An antibody Fv against a putative Se/S carrier domain, round by round

The starting design is an antibody Fv that sits across a bacterial target, the putative Se/S carrier protein-like domain-containing protein, touching it with both chains. Every structure and change in binding described here is a computed prediction, not a measurement.

Target sequence: MPKNSVFLLFHTIHDVLRAEKIMKERSAAYELVPVPRNLSSDCGMAIRLDDDPKDIGHYLSGIQIAGRFSFDGANYKRLDP

Starting design: VH: QVQLVQSGAEVKKPGSSVKVSCKASGYTFDDGLISWVRQAPGQGLEWMGRIIPIADTANYAQKFQGRVTITADKSTSTAYMELSSLRSEDTAVYYCAREEKDDGGFFVIFYWGQGTTVTVSS VL: QSVLTQPPSASGTPGQRVTISCSGSSSNIGADYVNWYQQLPGTAPKLLIYDNNKRPRGVPDRFSGSKSGTSASLAISGLQSEDEADYYCAAYDLSLGSDVFGGGIKLTVL

A model of the two together, with the target as the first chain:
């Protein structure tokens, strides 16, 4: 199901690095990427996922997520905050 | 001034590996990214991947996934690209390129190294 | 088989205006910004236009860029002999998760 990419945006590079560390420790499938243009971000980096894990808020508790978006090959859709 | 100085030309046999270095100066190494882009003789530019030095992680183009390893040594401000299982079609000039944030906070390739010619022949 | 499509060549005479095209898709040019690179013979590429239409320091204002839908254009006004080069469009492709370049267009100044 690689049709949709999910992008997690953060307020600071420190938050991105904390999130990445958590995902590495849990062996989660993710990629750290530059923020795509049509999404705004203060730190310029985002985490890309191939799926929208329903438990992402649990994994990243204590890290403020600035935004969460899906891309379906043509359109972005903001997912819940 | 930003400078990217790459290692010298290499001649390699099929099946071997090559590792090209890219020493950066004139800016804070961790504030930007280093992309690797190659150009076969008479052909266009092809993005291979990038290293994100502050996170010590890389992105790879799907075509090169599994054959390329891109790394950085922050202490020497040097990025490396290693390409394995070389074939004749890997003959190309390999460029490193510095990505920096624009005024909107998005990364753009602003500076290029001089290129490193890799020739794969038997 | 570049993800972004450019005609292989274009030509013009000194003083003319030339437009160089780049065609992509909703997952790249349609979703992201376009950058342009100039490559003079025997040299490394150089950033010419970034973020669709912005010029870095040192690039003359006779170079301009634009984007509409899934296509982008580079215009060169007042064409000069030193503009003879290869020109590449570039963008991020969200579906591939990678940067992509056009195949390049050789501009000849006659």
């Amino acid at each position: 199901m690689p049709k949709n990419s999910v992008f997690l945006l953060f307020h600071t590079i420190h938050d991105v690095l904390r999130a990445e560390k958590i995902m590495k420790e849990r062996s989660a499938a993710y990629e750290l990427v530059p923020v795509p243009r049509n999404l705004s971000s203060d730190c310029g980096m985002a985490i890309r996922l191939d799926d929208d894990p329903k438990d992402i808020g649990h994994y990243l508790s204590g890290i403020q997520i600035a935004g969460r978006f899906s891309f379906d090959g043509a359109n972005y859709k903001r997912l819940d905050p | 001034q930003v400078q990217l100085v790459q290692s010298g030309a290499e001649v390699k046999k099929p099946g071997s590996s090559v590792k090209v270095s890219c020493k950066a100066s004139g800016y804070t190494f961790d504030d930007g990214l280093i992309s690797w882009v190659r150009q076969a003789p008479g052909q266009g530019l092809e993005w291979m991947g990038r290293i994100i030095p502050i996170a010590d992680t890389a992105n790879y183009a799907q075509k090169f996934q599994g054959r390329v390893t891109i790394t950085a040594d922050k202490s020497t401000s040097t990025a490396y690209m290693e390409l394995s299982s070389l074939r004749s079609e890997d003959t190309a000039v390999y460029y490193c390129a510095r990505e920096e944030k624009d005024d909107g906070g998005f990364f753009v390739i602003f500076y290029w190294g001089q290129g490193t010619t890799v020739t794969v022949s038997s | 088989q570049s993800v972004l499509t450019q005609p292989p060549s274009a030509s013009g005479t000194p003083g003319q205006r030339v437009t160089i095209s780049c065609s992509g898709s909703s997952s790249n040019i349609g979703a992201d910004y376009v950058n342009w690179y100039q490559q003079l013979p025997g040299t490394a590429p150089k950033l010419l236009i970034y973020d669709n239409n912005k010029r870095p320091r040192g690039v003359p204002d006779r170079f301009s860029g634009s984007k509409s839908g899934t296509s982008a254009s580079l215009a060169i006004s007042g064409l000069q002999s030193e503009d003879e080069a290869d020109y590449y469009c570039a963008a991020y492709d969200l579906s591939l998760g990678s940067d992509v370049f056009g195949g390049g267009i050789k501009l000849t100044v006659l």

Antibody residues carry H: for the heavy chain or L: for the light chain, and target residues have no prefix. Numbering runs sequentially along each chain.

The two chains meet over the target stretch from Pro34 to Arg37, where H:Asp102 and L:Asp51 form salt bridges with Arg37. On one side, CDR-H2 covers Ile13, Glu31, Leu32 and Met45. On the other, CDR-L1 and CDR-L3 reach an aromatic patch made of Phe7, Phe71 and Tyr76. Each round alters the parent, meaning the best design so far, and is judged against it.

Round 1 changes H:glycine 105 to threonine and H:phenylalanine 106 to serine, both in CDR-H3. The glycine grazes Gly44, while the phenylalanine lies along Val35, Pro36 and Arg37. Little effect on affinity is expected, and the parent stays. H:Ser106 hydrogen bonds to the Val35 backbone and, through its own backbone, to Arg37, which H:Thr105 just brushes. The H:Asp102 salt bridge disappears, so new polar contacts may roughly offset the lost ring and charge pairing.

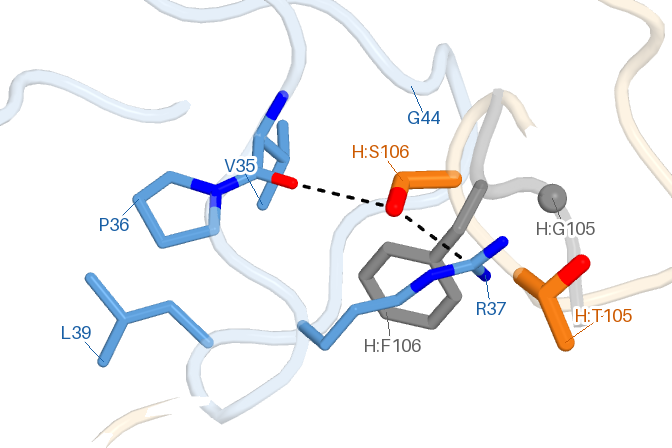
H:glycine 105 to threonine and H:phenylalanine 106 to serine near Val35, Pro36 and Arg37, with old side chains gray, new ones orange and target residues blue. Here and below, any dashes link polar atoms that lie close in one sampled model; the text follows the consensus of the predictions, so the two can differ.

Round 2 changes L:tyrosine 92 to methionine in CDR-L3, where the tyrosine only skims Val33. The variant is predicted to outperform the parent and takes its place. L:Met92 rests against Pro34, while H:Phe106 reaches Ser41 and L:Asp32 gains a hydrogen bond to the Arg37 backbone. A flexible, nonpolar side chain probably settles onto this surface more easily than a rigid ring.

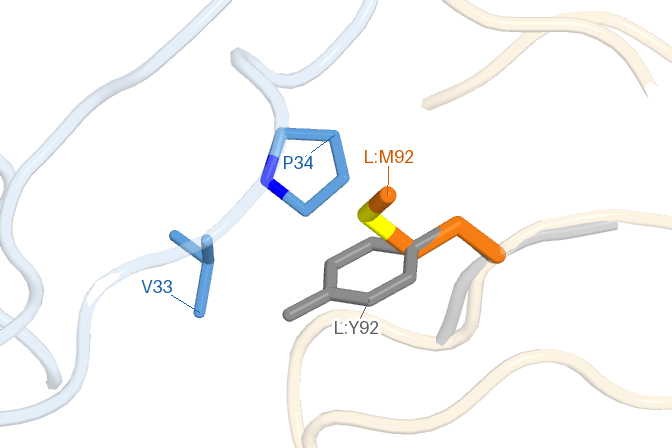
L:tyrosine 92 to methionine, beside Val33 and Pro34.

Round 3 changes H:asparagine 59 to tyrosine in CDR-H2. The asparagine hydrogen bonds to Glu31 and to the backbone of Leu32, both in a target strand. Modelled affinity appears far lower than the parent's, and the replacement is dropped. The variant cannot be placed reliably on the target, so its contacts are unknown. Plausibly, a bulky ring cannot reproduce the small amide's bonds to the strand.

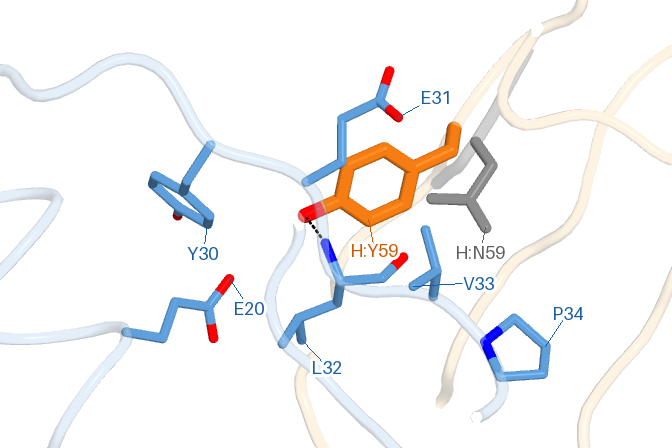
H:asparagine 59 to tyrosine, with Glu20 and the stretch from Tyr30 to Pro34.

Round 4 changes H:asparagine 59 to leucine and L:tyrosine 33 to tryptophan. The asparagine holds the Glu31 strand, and the CDR-L1 tyrosine leans on Arg37. This variant is predicted to be a far worse binder than the parent and is set aside. Again, no dependable bound structure emerges. Leucine is close to asparagine in size but lacks its hydrogen bonding groups, which hints that polarity matters here, although the tryptophan may share the blame.

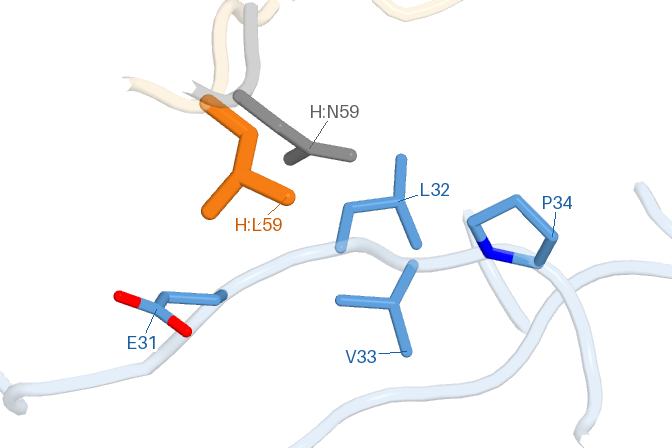
H:asparagine 59 to leucine, with Glu31, Leu32, Val33 and Pro34.

Round 5 changes H:phenylalanine 106 to tyrosine and L:serine 95 to leucine. The phenylalanine covers Val35 through Arg37 and Ser41, while the CDR-L3 serine hardly reaches Phe71 and Gly73. The computed binding outlook is positive, and both replacements enter the parent. H:Tyr106 still covers Val35 through Arg37 and adds a hydrogen bond to the Leu39 backbone. L:Leu95 sits against Phe71 and Gly73, and the neighboring L:Leu94 backbone bonds to Ser5. The added hydroxyl, the larger nonpolar surface or both could explain the gain.

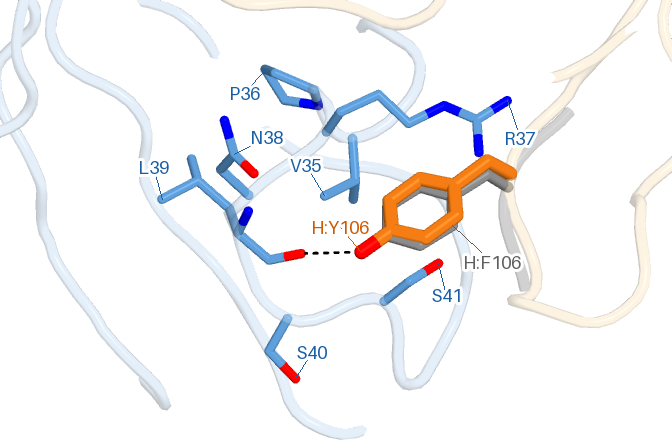
H:phenylalanine 106 to tyrosine, along the target loop from Val35 to Ser41.

Round 6 changes H:lysine 101 to proline and L:methionine 92 to leucine. The CDR-H3 lysine hydrogen bonds to the Cys43 backbone, and the methionine now touches Pro34 only lightly. The expected effect on affinity is about nil, so neither is kept. H:Pro101 makes no lasting contact, and L:Leu92 grazes Pro36. The bond to Cys43 seems dispensable, unless the paired changes mask its loss.

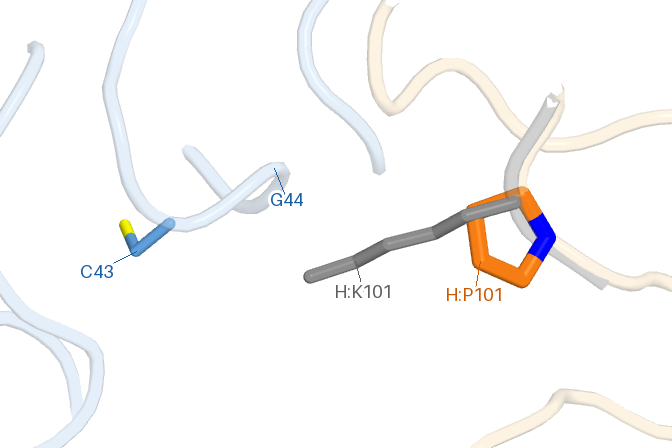
H:lysine 101 to proline, near Cys43 and Gly44.

Round 7 changes L:aspartate 32 to isoleucine and L:leucine 95 to tyrosine. In this parent the CDR-L1 aspartate forms a salt bridge with Arg37, and the leucine lies against Phe71 and Gly73. The pair is predicted to underperform the parent and is discarded. L:Ile32 meets Pro36, while L:Tyr95 turns to hydrogen bond with Lys3. The bonds from L:Ser27 to Gly73 and L:Leu94 to Ser5 are lost. Removing the charge and leaving the Phe71 patch could each be costly.

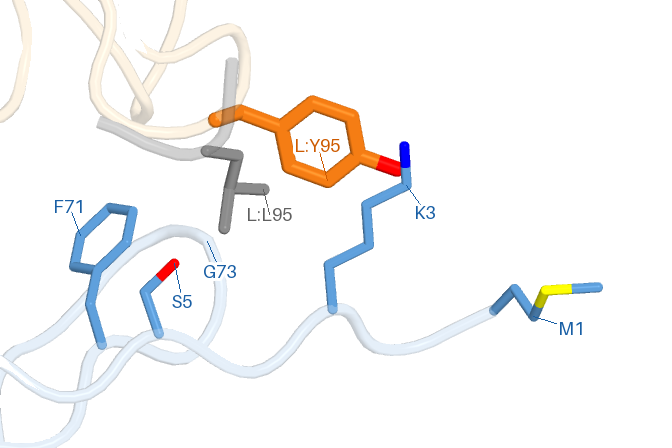
L:leucine 95 to tyrosine, with Lys3, Ser5, Phe71 and Gly73.

Round 8 changes H:phenylalanine 107 to glutamine in CDR-H3, where the ring rests on Met45. Predicted affinity seems about the same as that of the parent, which is retained. H:Gln107 lies against Pro34 instead, L:Leu94 picks up Phe7, and H:Lys101 loses its bond to Cys43. Glutamine may be long and flexible enough to supply substitute packing.

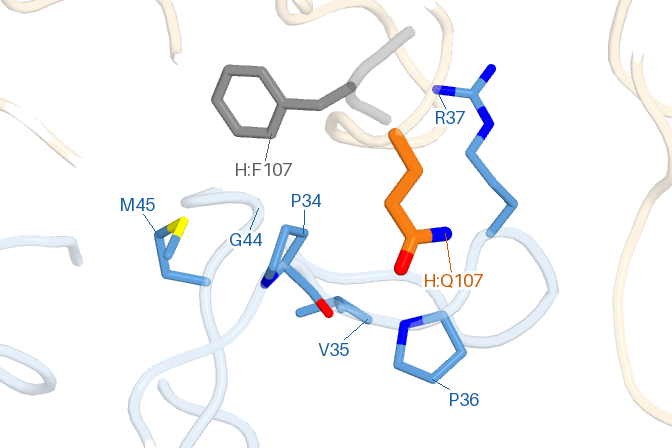
H:phenylalanine 107 to glutamine, with Pro34 through Arg37, Gly44 and Met45.

Round 9 changes H:isoleucine 52 to valine in CDR-H2, where the isoleucine contacts Leu32 and Met45. The variant is modelled as a better binder and becomes the parent. H:Val52 keeps the same partners. Nearby, H:Leu33 reaches Met45 and H:Thr57 hydrogen bonds to Glu20, although H:Asn59 gives up its bond to Glu31. Trimming one carbon may let the surrounding loops settle closer while preserving the hydrophobic contact.

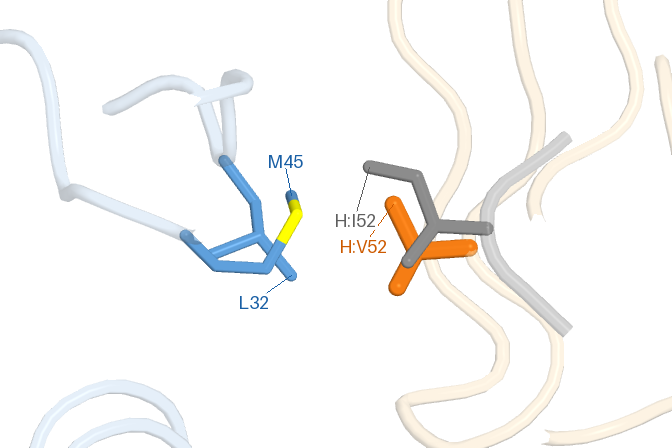
H:isoleucine 52 to valine, beside Leu32 and Met45.

Round 10 changes H:alanine 55 to phenylalanine and L:serine 26 to glutamine. The CDR-H2 alanine skims Leu17, Glu20, Lys24 and Leu32, while the CDR-L1 serine bonds to the Gly73 backbone and touches Ala74. The predicted binding outlook is negative, and the parent stands. H:Phe55 spreads over Leu32 and the helix from Ile13 to Glu20, but H:Ile54 loses Ile13. L:Gln26 keeps Ala74 without the hydrogen bond. The ring may displace its neighbor, or the lost bond may outweigh the added surface.

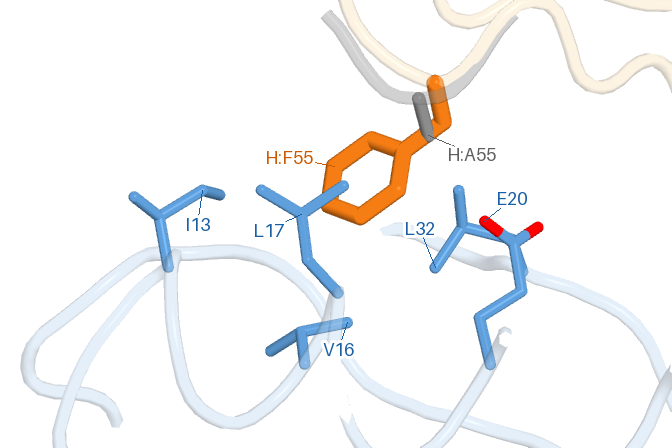
H:alanine 55 to phenylalanine, with Ile13, Val16, Leu17, Glu20 and Leu32.

Round 11 changes L:serine 27 to threonine in CDR-L1. The serine touches Phe71 and Gly73 and shares a backbone hydrogen bond with the latter. No real effect on affinity is expected, and serine stays. L:Thr27 touches the same residues without that bond, so its extra methyl group apparently fits but brings no net benefit.

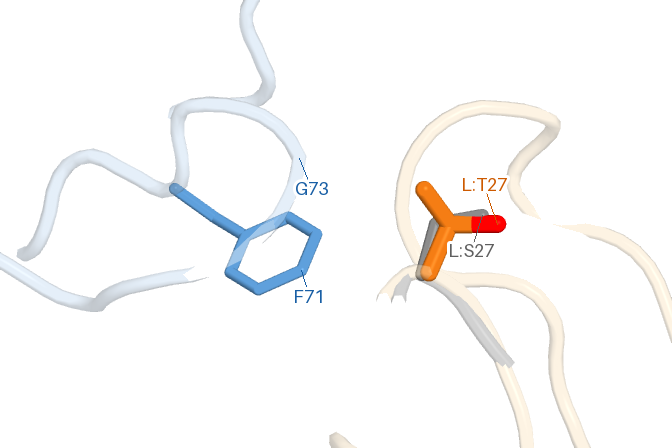
L:serine 27 to threonine, beside Phe71 and Gly73.

Round 12 changes L:leucine 94 to phenylalanine in CDR-L3. The leucine nestles among Phe7, Pro36, Phe71 and Tyr76, with its backbone bonded to Ser5. In the prediction, the variant falls far behind the parent and is rejected. L:Phe94 keeps Phe7, Pro36 and Phe71 but loses Tyr76 and the Ser5 bond, and L:Leu95 slips off Asn4. The site probably selects for shape as well as hydrophobicity, and a flat ring seats differently from a branched chain.

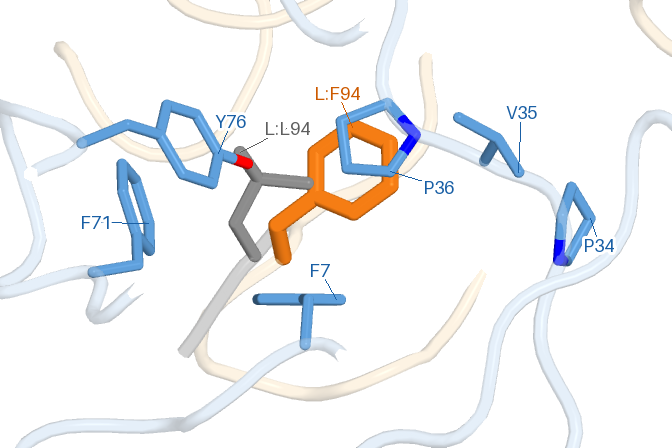
L:leucine 94 to phenylalanine, among Phe7, Pro36, Phe71 and Tyr76.

Round 13 changes H:tyrosine 106 to glutamine and L:leucine 95 to aspartate. The tyrosine covers Val35 through Arg37 and bonds to Leu39. The leucine contacts Asn4, Phe71 and Gly73, with a backbone bond to Arg48. Computed affinity looks far lower than the parent's, and neither replacement survives. H:Gln106 only brushes the loop, L:Asp95 retains just the backbone bond, and the H:Asp102 salt bridge goes. Lost packing is the likely cause, though the two sites' shares cannot be separated.

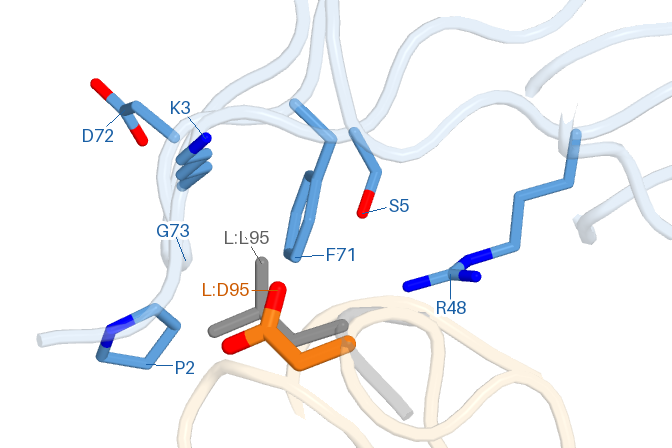
L:leucine 95 to aspartate, with Ser5, Arg48, Phe71 and Gly73.

Round 14 changes L:leucine 94 to glutamine, replacing the side chain enclosed by Phe7, Pro36, Phe71 and Tyr76. The variant is predicted to be a worse binder than the parent, so leucine remains. L:Gln94 holds Pro36 and Phe71 but lets go of Phe7, Tyr76 and the backbone bond to Ser5. A polar amide is presumably a poor match for these aromatic surroundings.

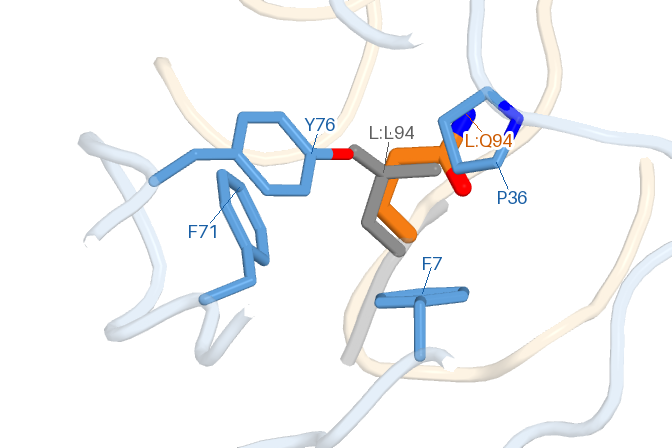
L:leucine 94 to glutamine, among Phe7, Pro36, Phe71 and Tyr76.

Round 15 changes H:leucine 33 to isoleucine and L:tyrosine 33 to methionine. The CDR-H1 leucine touches Met45, and the tyrosine flanks Arg37. The modelled binding outlook is neutral, leaving the parent unchanged. Each new residue keeps its predecessor's partner, which suggests that these positions can accept another side chain offering similar nonpolar contact.

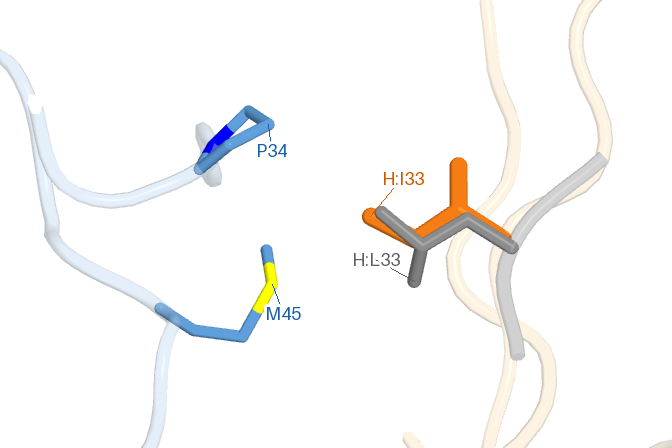
H:leucine 33 to isoleucine, near Pro34 and Met45.

Round 16 changes H:phenylalanine 107 to threonine. In the current parent, the ring spans Pro34, Gly44 and Met45. The expected effect on affinity is strongly detrimental, and phenylalanine is kept. H:Thr107 retains Pro34 and gains a backbone bond to Arg37, but leaves Gly44 and Met45, while H:Thr57 loses Leu32. Since glutamine is tolerated in an earlier parent, threonine's short, branched shape is a likelier problem than the missing ring alone.

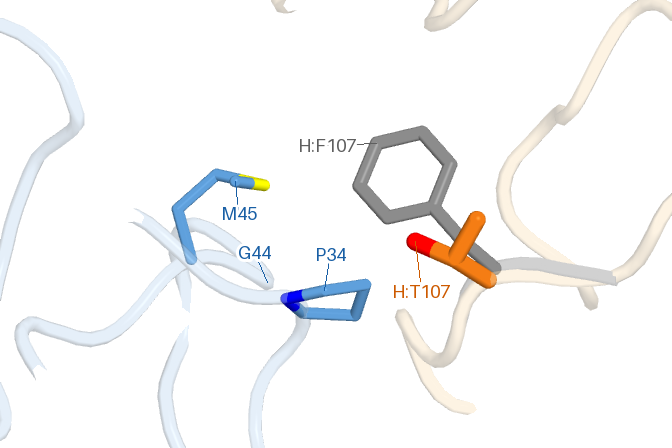
H:phenylalanine 107 to threonine, with Pro34, Gly44 and Met45.

Round 17 changes L:leucine 95 to tyrosine on its own. The leucine lies against Asn4, Phe71 and Gly73, and its backbone bonds to Arg48. The variant is predicted to underperform the parent by a wide margin and is dropped. L:Tyr95 shifts to Pro2 and Lys3, bonding to the Lys3 backbone, and L:Leu94 loses its bond to Ser5. As in round 7, the ring seems unable to occupy leucine's place, and the target's N-terminus offers poor compensation.

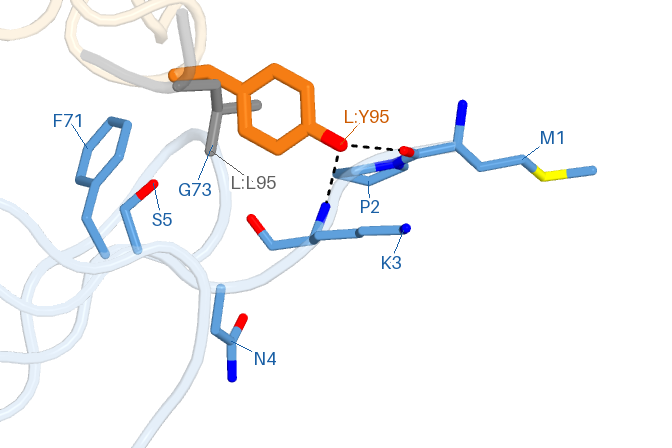
L:leucine 95 to tyrosine, with Met1 through Ser5, Phe71 and Gly73.

The best design overall is the parent from round 9. It carries L:tyrosine 92 to methionine, H:phenylalanine 106 to tyrosine, L:serine 95 to leucine and H:isoleucine 52 to valine. It is predicted to bind far better than the start, with moderate confidence in the modelled interface.

Final design: VH: QVQLVQSGAEVKKPGSSVKVSCKASGYTFDDGLISWVRQAPGQGLEWMGRIVPIADTANYAQKFQGRVTITADKSTSTAYMELSSLRSEDTAVYYCAREEKDDGGYFVIFYWGQGTTVTVSS VL: QSVLTQPPSASGTPGQRVTISCSGSSSNIGADYVNWYQQLPGTAPKLLIYDNNKRPRGVPDRFSGSKSGTSASLAISGLQSEDEADYYCAAMDLLLGSDVFGGGIKLTVL

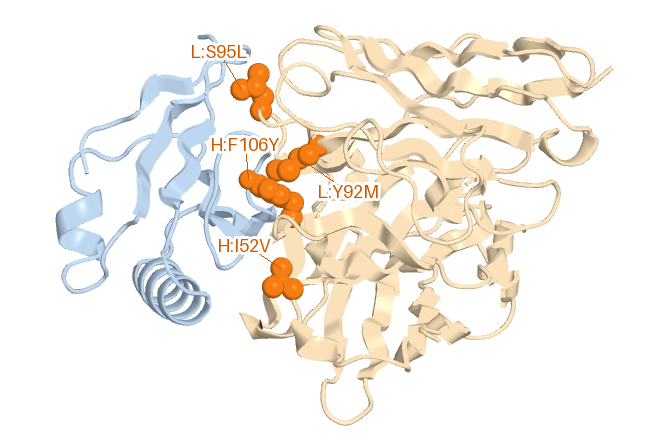
The whole final complex, with the target pale blue, the binder pale orange and the side chains that differ from the start as orange spheres.

The predictions favor a binder that meets the target's aromatic patch with branched, nonpolar side chains: leucine at L:94 among Phe7, Phe71 and Tyr76, and leucine at L:95 beside Phe71 and Gly73. Over the central loop, they favor tyrosine at H:106, at least alongside L:Leu95, flexible methionine over tyrosine at L:92, and a side chain with reach, such as phenylalanine, at H:107. Aspartates pair with Arg37 in the best design, though none is tested alone. Along the Leu32 strand, the preference is for compact valine at H:52 and hydrogen bonding asparagine at H:59.

The predictions argue against aromatic rings at L:94, L:95 and H:59, glutamine at L:94 and threonine at H:107. They leave more freedom at L:27 and, judging from paired replacements, at H:33, L:33 and H:101. Overall, they favor side chains that fit the available space and preserve nearby backbone hydrogen bonds over ones that simply add bulk.